Engineer: The target is an ATP-binding protein from Solibacillus: MKRMVLFTIGPTHSGKSSFARKLEQELEQVVVLDQDLQAEFLNAHYEKLVPQTGPNLLKFMLSETLLRYAIEKTAYHLILCNSNIYLAPRQQLLERFFPSEQFVRVFVYFDVPEATLLARIEQTLRDTKLFRDPNFTYEELLQSQLPQIDPPFSDEADYLLTVNGMTNFKQLIEEINEIIQKECSL
The starting antibody Fv, with heavy chain (HC) and light chain (LC) each numbered sequentially, is: VH: EVKLEESGGGLVQPGGSMKLSCVASGIKLSNYIISWVRQSPEKGLEWVAEINLRINGYATHYAASVKGRFTISRDDSKSSVYLQMNNLRPEDTGIYYCTTEPFERYIFEYWGQGTSLTVSS VL: DIVLTQSPASLAVSLGQRATISCRASESLYFFNLDSRNWFQQRPGQPPKLLIYAAKYLYSGVPARFSGSGSGTDFSLNIHPMEEDDTAMYFCQQSLSYPYTFGGGTKLEIK

Predicted complex (target, then binder):
Amino acid sequence: MKRMVLFTIGPTHSGKSSFARKLEQELEQVVVLDQDLQAEFLNAHYEKLVPQTGPNLLKFMLSETLLRYAIEKTAYHLILCNSNIYLAPRQQLLERFFPSEQFVRVFVYFDVPEATLLARIEQTLRDTKLFRDPNFTYEELLQSQLPQIDPPFSDEADYLLTVNGMTNFKQLIEEINEIIQKECSL
Amino acid sequence: EVKLEESGGGLVQPGGSMKLSCVASGIKLSNYIISWVRQSPEKGLEWVAEINLRINGYATHYAASVKGRFTISRDDSKSSVYLQMNNLRPEDTGIYYCTTEPFERYIFEYWGQGTSLTVSS
Amino acid sequence: DIVLTQSPASLAVSLGQRATISCRASESLYFFNLDSRNWFQQRPGQPPKLLIYAAKYLYSGVPARFSGSGSGTDFSLNIHPMEEDDTAMYFCQQSLSYPYTFGGGTKLEIK
Repeated sequence: MKRMVLFTIGPTHSGKSSFARKLEQELEQVVVLDQDLQAEFLNAHYEKLVPQTGPNLLKFMLSETLLRYAIEKTAYHLILCNSNIYLAPRQQLLERFFPSEQFVRVFVYFDVPEATLLARIEQTLRDTKLFRDPNFTYEELLQSQLPQIDPPFSDEADYLLTVNGMTNFKQLIEEINEIIQKECSL
Repeated sequence: EVKLEESGGGLVQPGGSMKLSCVASGIKLSNYIISWVRQSPEKGLEWVAEINLRINGYATHYAASVKGRFTISRDDSKSSVYLQMNNLRPEDTGIYYCTTEPFERYIFEYWGQGTSLTVSS
Repeated sequence: DIVLTQSPASLAVSLGQRATISCRASESLYFFNLDSRNWFQQRPGQPPKLLIYAAKYLYSGVPARFSGSGSGTDFSLNIHPMEEDDTAMYFCQQSLSYPYTFGGGTKLEIK
């Protein structure tokens, strides 16, 4: 029996986390792995261990440990809820952890117009616990991400679902469930 | 076209000071972590200093050999990075490159042509 | 400090043949999707240029005759077929942990 792995792909405020939470709530066999929650947890509770500069190595070490447990010790379908906007990191995750013999690979690409993202930032009271500088803004994060996005191409995964700012999550979740039923059941 | 142009190198006596500049065009420098990397025949390529993005508080980091003597700074409004070098030693002689790293990519992507520093009596 | 041990220090390769340059890191350079195993080319009189990032991914504009591979703490750069323009210094590099470090370099030339 194959399992599903699903990557959310998109910049900040594109709707990735809201979608992932909704999917986990509606599908009992799904678990979300979200690096932003790990970063927030470390910054809030283990700030002495968080590197002041350079890559947040502890976050990546914890992310690998959690993922290996989920793969090796459970049968859940997995959602990797991160920006995933860079090509090499996406490909390395697929290659290292998600062989096509064991996983149906699904990408959900949040292709949301910049103006919509900026409007969402203005209306959102999302805290900055994931940032190492609390004065840093989500507009600044968005500006750093947009020029660096590697949009997914259709053959990177078994399925590529593209979402804009007006997409109904209920319909998207129904599509995901259909993929699970088709590819991951007998 | 992305372009990084270093300037400010030259000949200086041991114990002297020098300030290097790097001016970027074709990119929004505020989106990049910036490092100075130097090169000499004896030591090869050697990372010297870094200044981070605002998301990481503009944090700076230095190689042990230059800590306390060198200060990296940036002025994103002028698309510029600086390296103030004090108490220079002959071992600081080399070609100094500025280089940029995109946020969360962990690569030295763009490089300038370098500026030469010679510390000699 | 993460030490990058590069070998060989010098390599002469006939036109059209395969060049292989090796790098060994003193500790792991990747966790999850963080991979800072990089290769640079430096032609005479030029700054370093990024060739390969994350062990095996070609940077934009790099010819397909360059390839990278790696397992554990070992990673390598391959050039096949060797061309005259590939005469240069080659450096492995890591940006995982301060201080960021380079290998000692490999001088590659036509035999």

Analyst: All structures and binding effects here are computed predictions, not experimental measurements.

Engineer: Take S to G at LC position 36, in CDR-L1, where serine has no steady target contact. Is the prediction stronger binding, weaker binding or no change?

Analyst: Stronger predicted binding, so this becomes the running best. Glycine makes no steady contact either. Elsewhere, HC I55 meets target L141 and HC H61 hydrogen-bonds to the target Q52 backbone, while LC Y98 loses a hydrogen bond. Glycine's flexibility may let the loop settle differently.

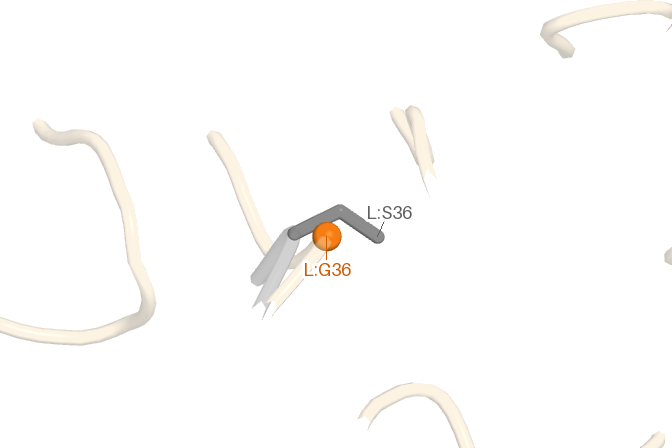
LC S36G, with no target residue close enough to draw; close-ups show old side chains gray, new ones orange and target residues blue. Here and below, any dashes link polar atoms that lie close in one sampled model; the discussion ignores those that don't recur across predictions.

Engineer: Is the binder improved by Y to H at LC position 57 with Y to F at LC position 100? The first tyrosine lies against target A88, Q91 and Q92, the second against target P55.

Analyst: It appears not; predicted binding worsens, and both tyrosines stay. Histidine hydrogen-bonds to target Q91 but leaves Q92, and phenylalanine has no steady contact. Either loss could be responsible.

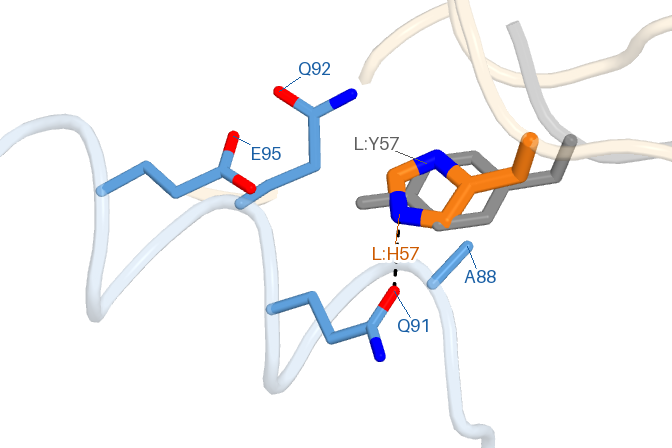
LC Y57H with target A88, Q91, Q92 and E95.

Engineer: Does R to D at HC position 105 cost us anything? This CDR-H3 arginine rests on target Y86, hydrogen-bonds to Q148 and forms a salt bridge with D150.

Analyst: Yes, predicted binding falls sharply, so arginine stays. Aspartate holds none of those contacts. It is probably too short, and its negative charge ill suits target D150.

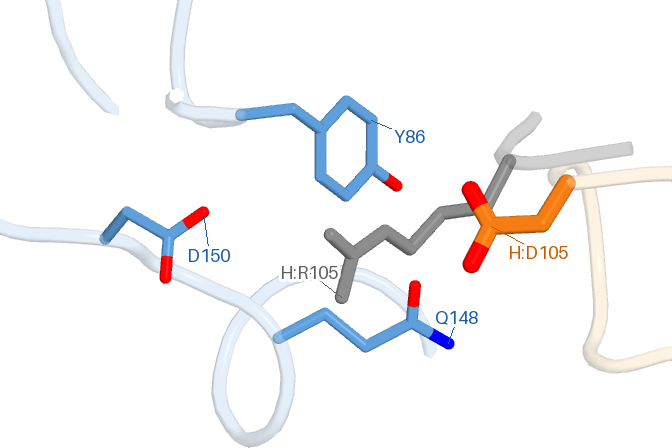
HC R105D with target Y86, Q148 and D150.

Engineer: How would you sort F to Q at LC position 32 with D to S at LC position 35: stronger, weaker or unchanged? The phenylalanine nestles among target Q35, F60, S63, E64, L67 and L93, its backbone hydrogen-bonding to E64 and R96. The aspartate hydrogen-bonds to target Q92.

Analyst: Much weaker in the prediction, and the pair is dropped. Glutamine retains only target F60, and serine just grazes P89. A polar side chain probably suits that partly hydrophobic pocket poorly, though the lost hydrogen bond to target Q92 may also matter.

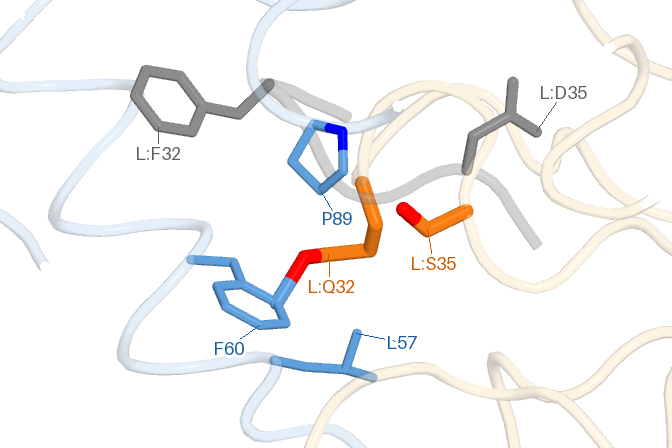
LC F32Q and D35S with target L57, F60 and P89, the old binder laid onto the new pose.

Engineer: Do I to M at HC position 55 and F to Y at LC position 31 improve it? The isoleucine touches target L141, and the phenylalanine covers target L57, F60 and M61.

Analyst: It appears so; predicted binding improves, making this the running best. Methionine reaches target F136 instead, while tyrosine covers the same hydrophobic patch. The flexible methionine may fit better, but neither mutation can be credited alone.

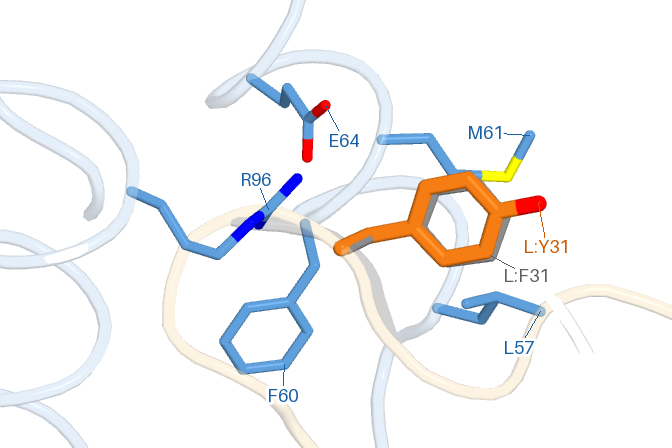
LC F31Y with target L57, F60, M61, E64 and R96.

Engineer: Is there a cost to N to I at HC position 31 with P to G at HC position 102? The asparagine only brushes target Q143, and the proline target Q148.

Analyst: Yes, predicted binding drops, and the pair is set aside. Isoleucine settles against target S144, and glycine still skims Q148. The contacts don't explain the drop; losing proline's rigidity might loosen CDR-H3.

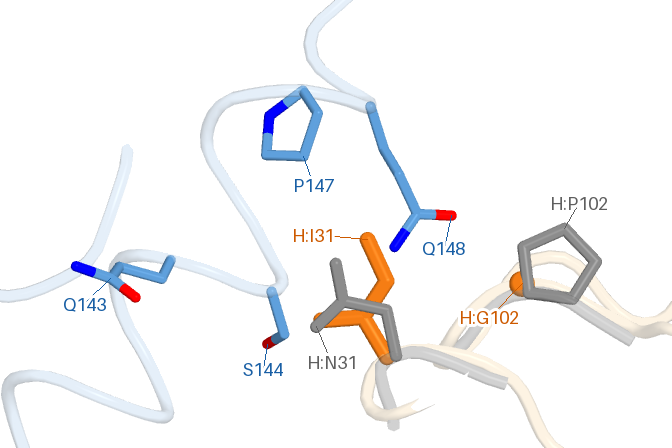
HC N31I and P102G with target Q143, S144, P147 and Q148.

Engineer: Now take N to I at HC position 31, R to H at HC position 54 and L to H at LC position 34. The asparagine brushes target Q143, the arginine forms a salt bridge with target E140, and the leucine touches target P55 and F60. Stronger, weaker or unchanged?

Analyst: Stronger, as modelled, and all three join the running best. Isoleucine contacts target Q143 and S144. HC H54 lies against target F136 and hydrogen-bonds to E140, though HC M55 leaves F136. LC H34 keeps leucine's partners. A ring offering both packing and hydrogen bonding may suit HC position 54, but the credit cannot be divided.

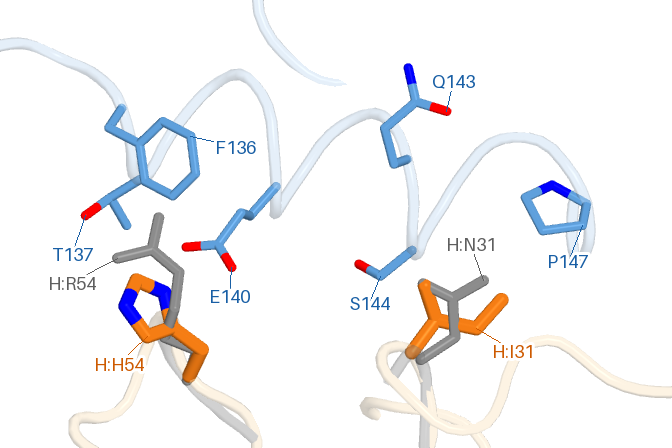
HC R54H and N31I with target F136, T137, E140, Q143, S144 and P147.

Engineer: Is it improved by R to I at HC position 105 with Y to Q at HC position 106? The arginine engages target Y86, Q148 and D150, and the tyrosine rests on target P55.

Analyst: It appears not; predicted binding worsens, so neither is kept. Isoleucine contacts target Y86 and P89, and glutamine still meets P55. Isoleucine cannot supply arginine's hydrogen bond or salt bridge, a plausible cause, although the lost tyrosine ring may contribute.

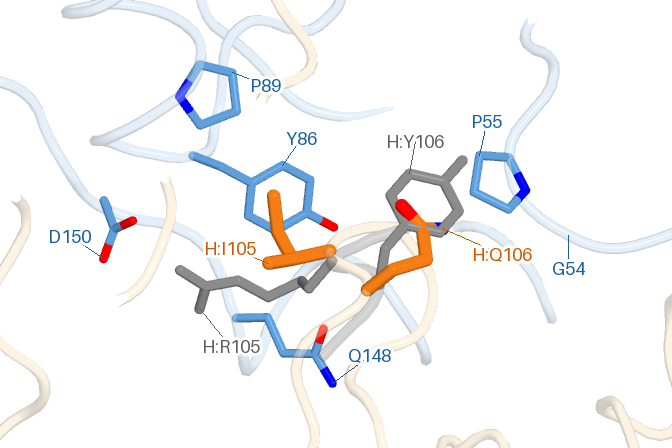
HC R105I and Y106Q with target G54, P55, Y86, P89, Q148 and D150.

Engineer: Does Y to S at LC position 30 cost anything? The tyrosine leans on target R96.

Analyst: No cost; predicted binding holds about level, and the running best stands. Serine hardly reaches target R96, suggesting that this contact contributes little.

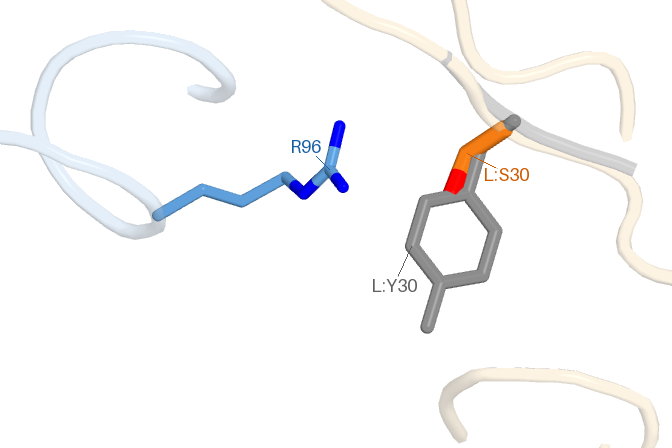
LC Y30S with target R96.

Engineer: Which bin suits M to I at HC position 55 with H to S at LC position 34? The methionine now lies along target T137, E140 and L141, its backbone hydrogen-bonding to E140. The histidine touches target P55 and F60.

Analyst: Weaker predicted binding, so both are discarded. Isoleucine keeps the same neighbors without the hydrogen bond, and serine loses target P55. LC F32 also slips off target F60. Shorter side chains may fill these sites less well, but their effects are not separated.

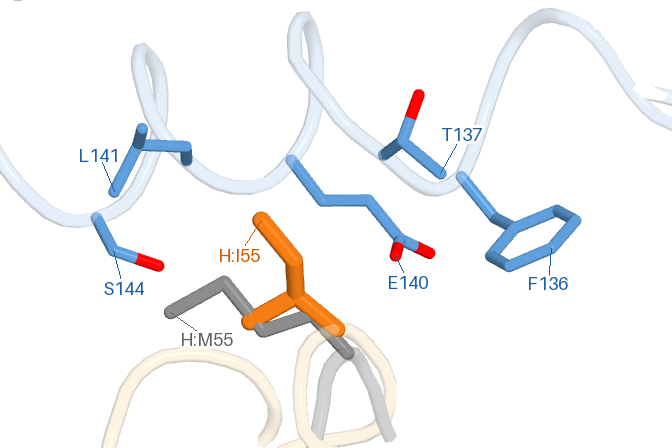
HC M55I with target F136, T137, E140, L141 and S144.

Engineer: Do Y to L at LC position 30 and S to Q at LC position 97 help? The tyrosine contacts target R96, while the serine grazes target L57.

Analyst: It appears not; predicted binding hardly changes, and neither is adopted. Leucine keeps the target R96 contact, and glutamine remains at the fringe of L57. Both positions look tolerant.

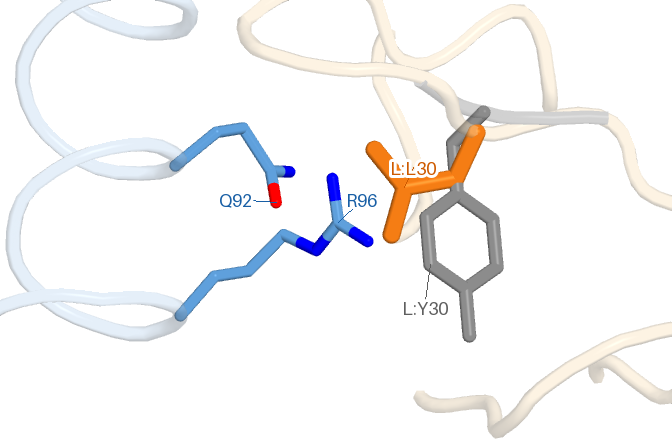
LC Y30L with target Q92 and R96.

Engineer: Do we lose anything with Y to N at LC position 31 and D to H at LC position 35? The tyrosine spans target L57, F60 and M61, and the aspartate hydrogen-bonds to target Q92.

Analyst: Yes, predicted binding weakens, and the running best stays. Asparagine touches only target F60, and histidine meets Q92 without the hydrogen bond. Reduced hydrophobic cover, the missing bond or both could account for it.

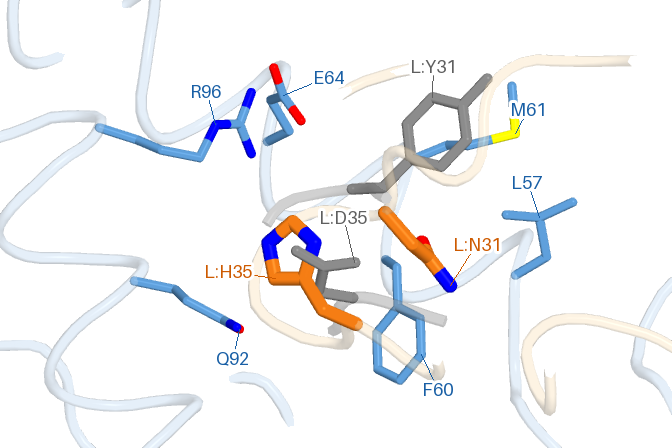
LC Y31N and D35H with target L57, F60, M61, E64, Q92 and R96.

Engineer: Sort Y to H at LC position 98, where the CDR-L3 tyrosine lies over target T53 and G54. Stronger, weaker or unchanged?

Analyst: Essentially unchanged in the prediction, so tyrosine remains. Histidine retains target T53, and HC Y106 picks up G54, perhaps compensating for the smaller ring.

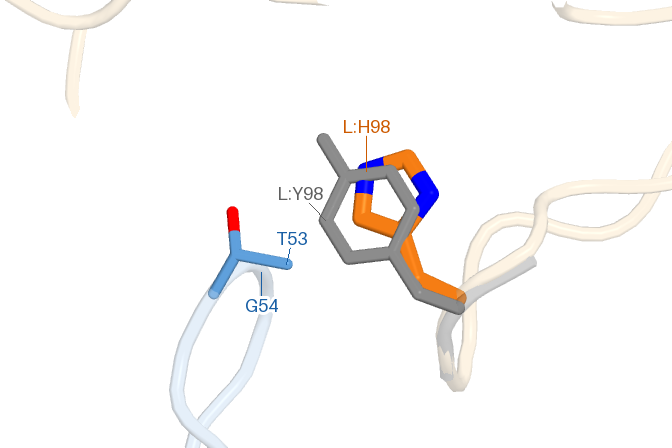
LC Y98H with target T53 and G54.

Engineer: Is the binder improved by Y to G at HC position 106 with F to L at LC position 32? The tyrosine rests on target P55, and the phenylalanine fills the pocket around target F60, L67 and L93.

Analyst: It appears not; predicted binding is far worse, and both rings stay. Glycine has no steady contact. Leucine keeps the backbone hydrogen bonds and reaches target F97, but loses F60 and L67. HC R105 also loses its salt bridge. Both sites may need aromatic bulk, though this variant cannot apportion the loss.

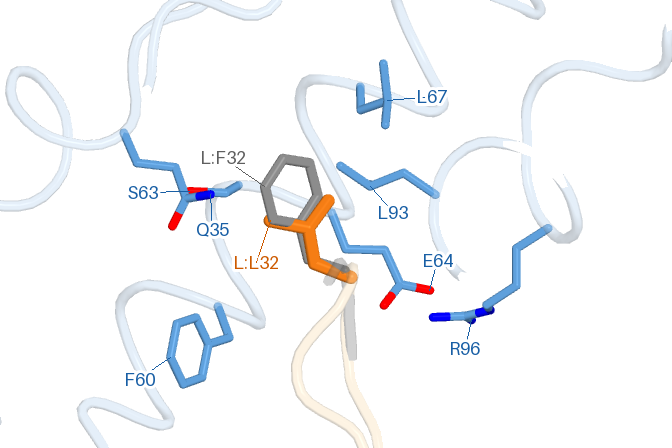
LC F32L with target Q35, F60, S63, E64, L67, L93 and R96.

Engineer: Does Y to R at HC position 106, on its own, cost anything? Again, the tyrosine sits against target P55.

Analyst: Yes, predicted binding declines, so it is not carried forward. Arginine only skims target G54 and P55. HC F103 loses its backbone hydrogen bond to target Y86, and HC R105 its salt bridge to target D150. The tyrosine may therefore help position CDR-H3 as well as cover the proline.

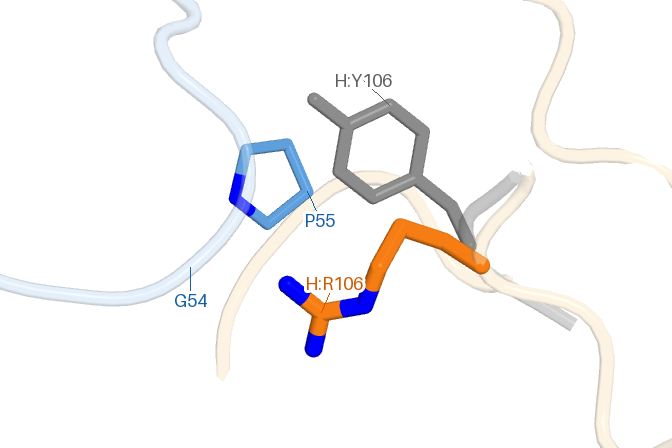
HC Y106R with target G54 and P55.

Engineer: Where does N to W at LC position 33 fall: stronger, weaker or unchanged? The asparagine touches target P89 and L93.

Analyst: Weaker predicted binding, so asparagine stays. Tryptophan keeps both contacts and adds target F60, while LC Y98 loses target G54. The contacts offer no clear explanation, though the bulky ring might strain the loop.

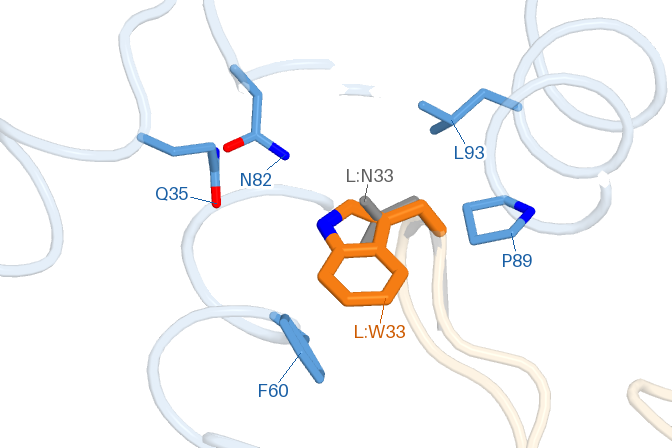
LC N33W with target Q35, F60, N82, P89 and L93.

Engineer: Which design is best overall?

Analyst: The one carrying HC N31I, R54H and I55M with LC F31Y, L34H and S36G. It is predicted to bind far better than the start, with a confidently modelled interface: VH: EVKLEESGGGLVQPGGSMKLSCVASGIKLSIYIISWVRQSPEKGLEWVAEINLHMNGYATHYAASVKGRFTISRDDSKSSVYLQMNNLRPEDTGIYYCTTEPFERYIFEYWGQGTSLTVSS VL: DIVLTQSPASLAVSLGQRATISCRASESLYYFNHDGRNWFQQRPGQPPKLLIYAAKYLYSGVPARFSGSGSGTDFSLNIHPMEEDDTAMYFCQQSLSYPYTFGGGTKLEIK

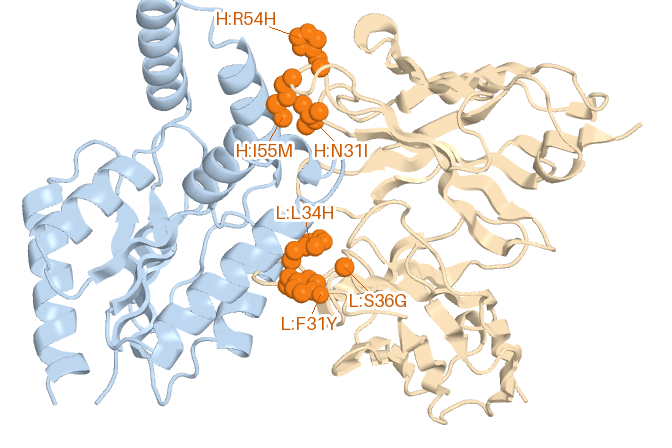
The final complex, target pale blue and binder pale orange, with side chains that differ from the start as orange spheres.

Engineer: What does this target want from a binder?

Analyst: The predictions favor aromatic side chains at LC positions 31 and 32, covering target L57, F60 and M61 and filling the pocket by L67 and L93, with LC D35 hydrogen-bonding to target Q92. In CDR-H3 they favor long, positive HC R105 facing target D150, and HC Y106 against target P55. These two have support from single mutations, as does glycine at LC position 36.

The support for HC I31, H54 and M55 along the target helix from F136 to S144, and for LC H34, comes only from combined mutations. LC positions 30, 97 and 98 tolerate the replacements tried.

The predictions argue against a negative charge at HC position 105, giving up the rings at LC positions 31 and 32 or HC position 106, and tryptophan at LC position 33, where added contact does not bring stronger predicted binding.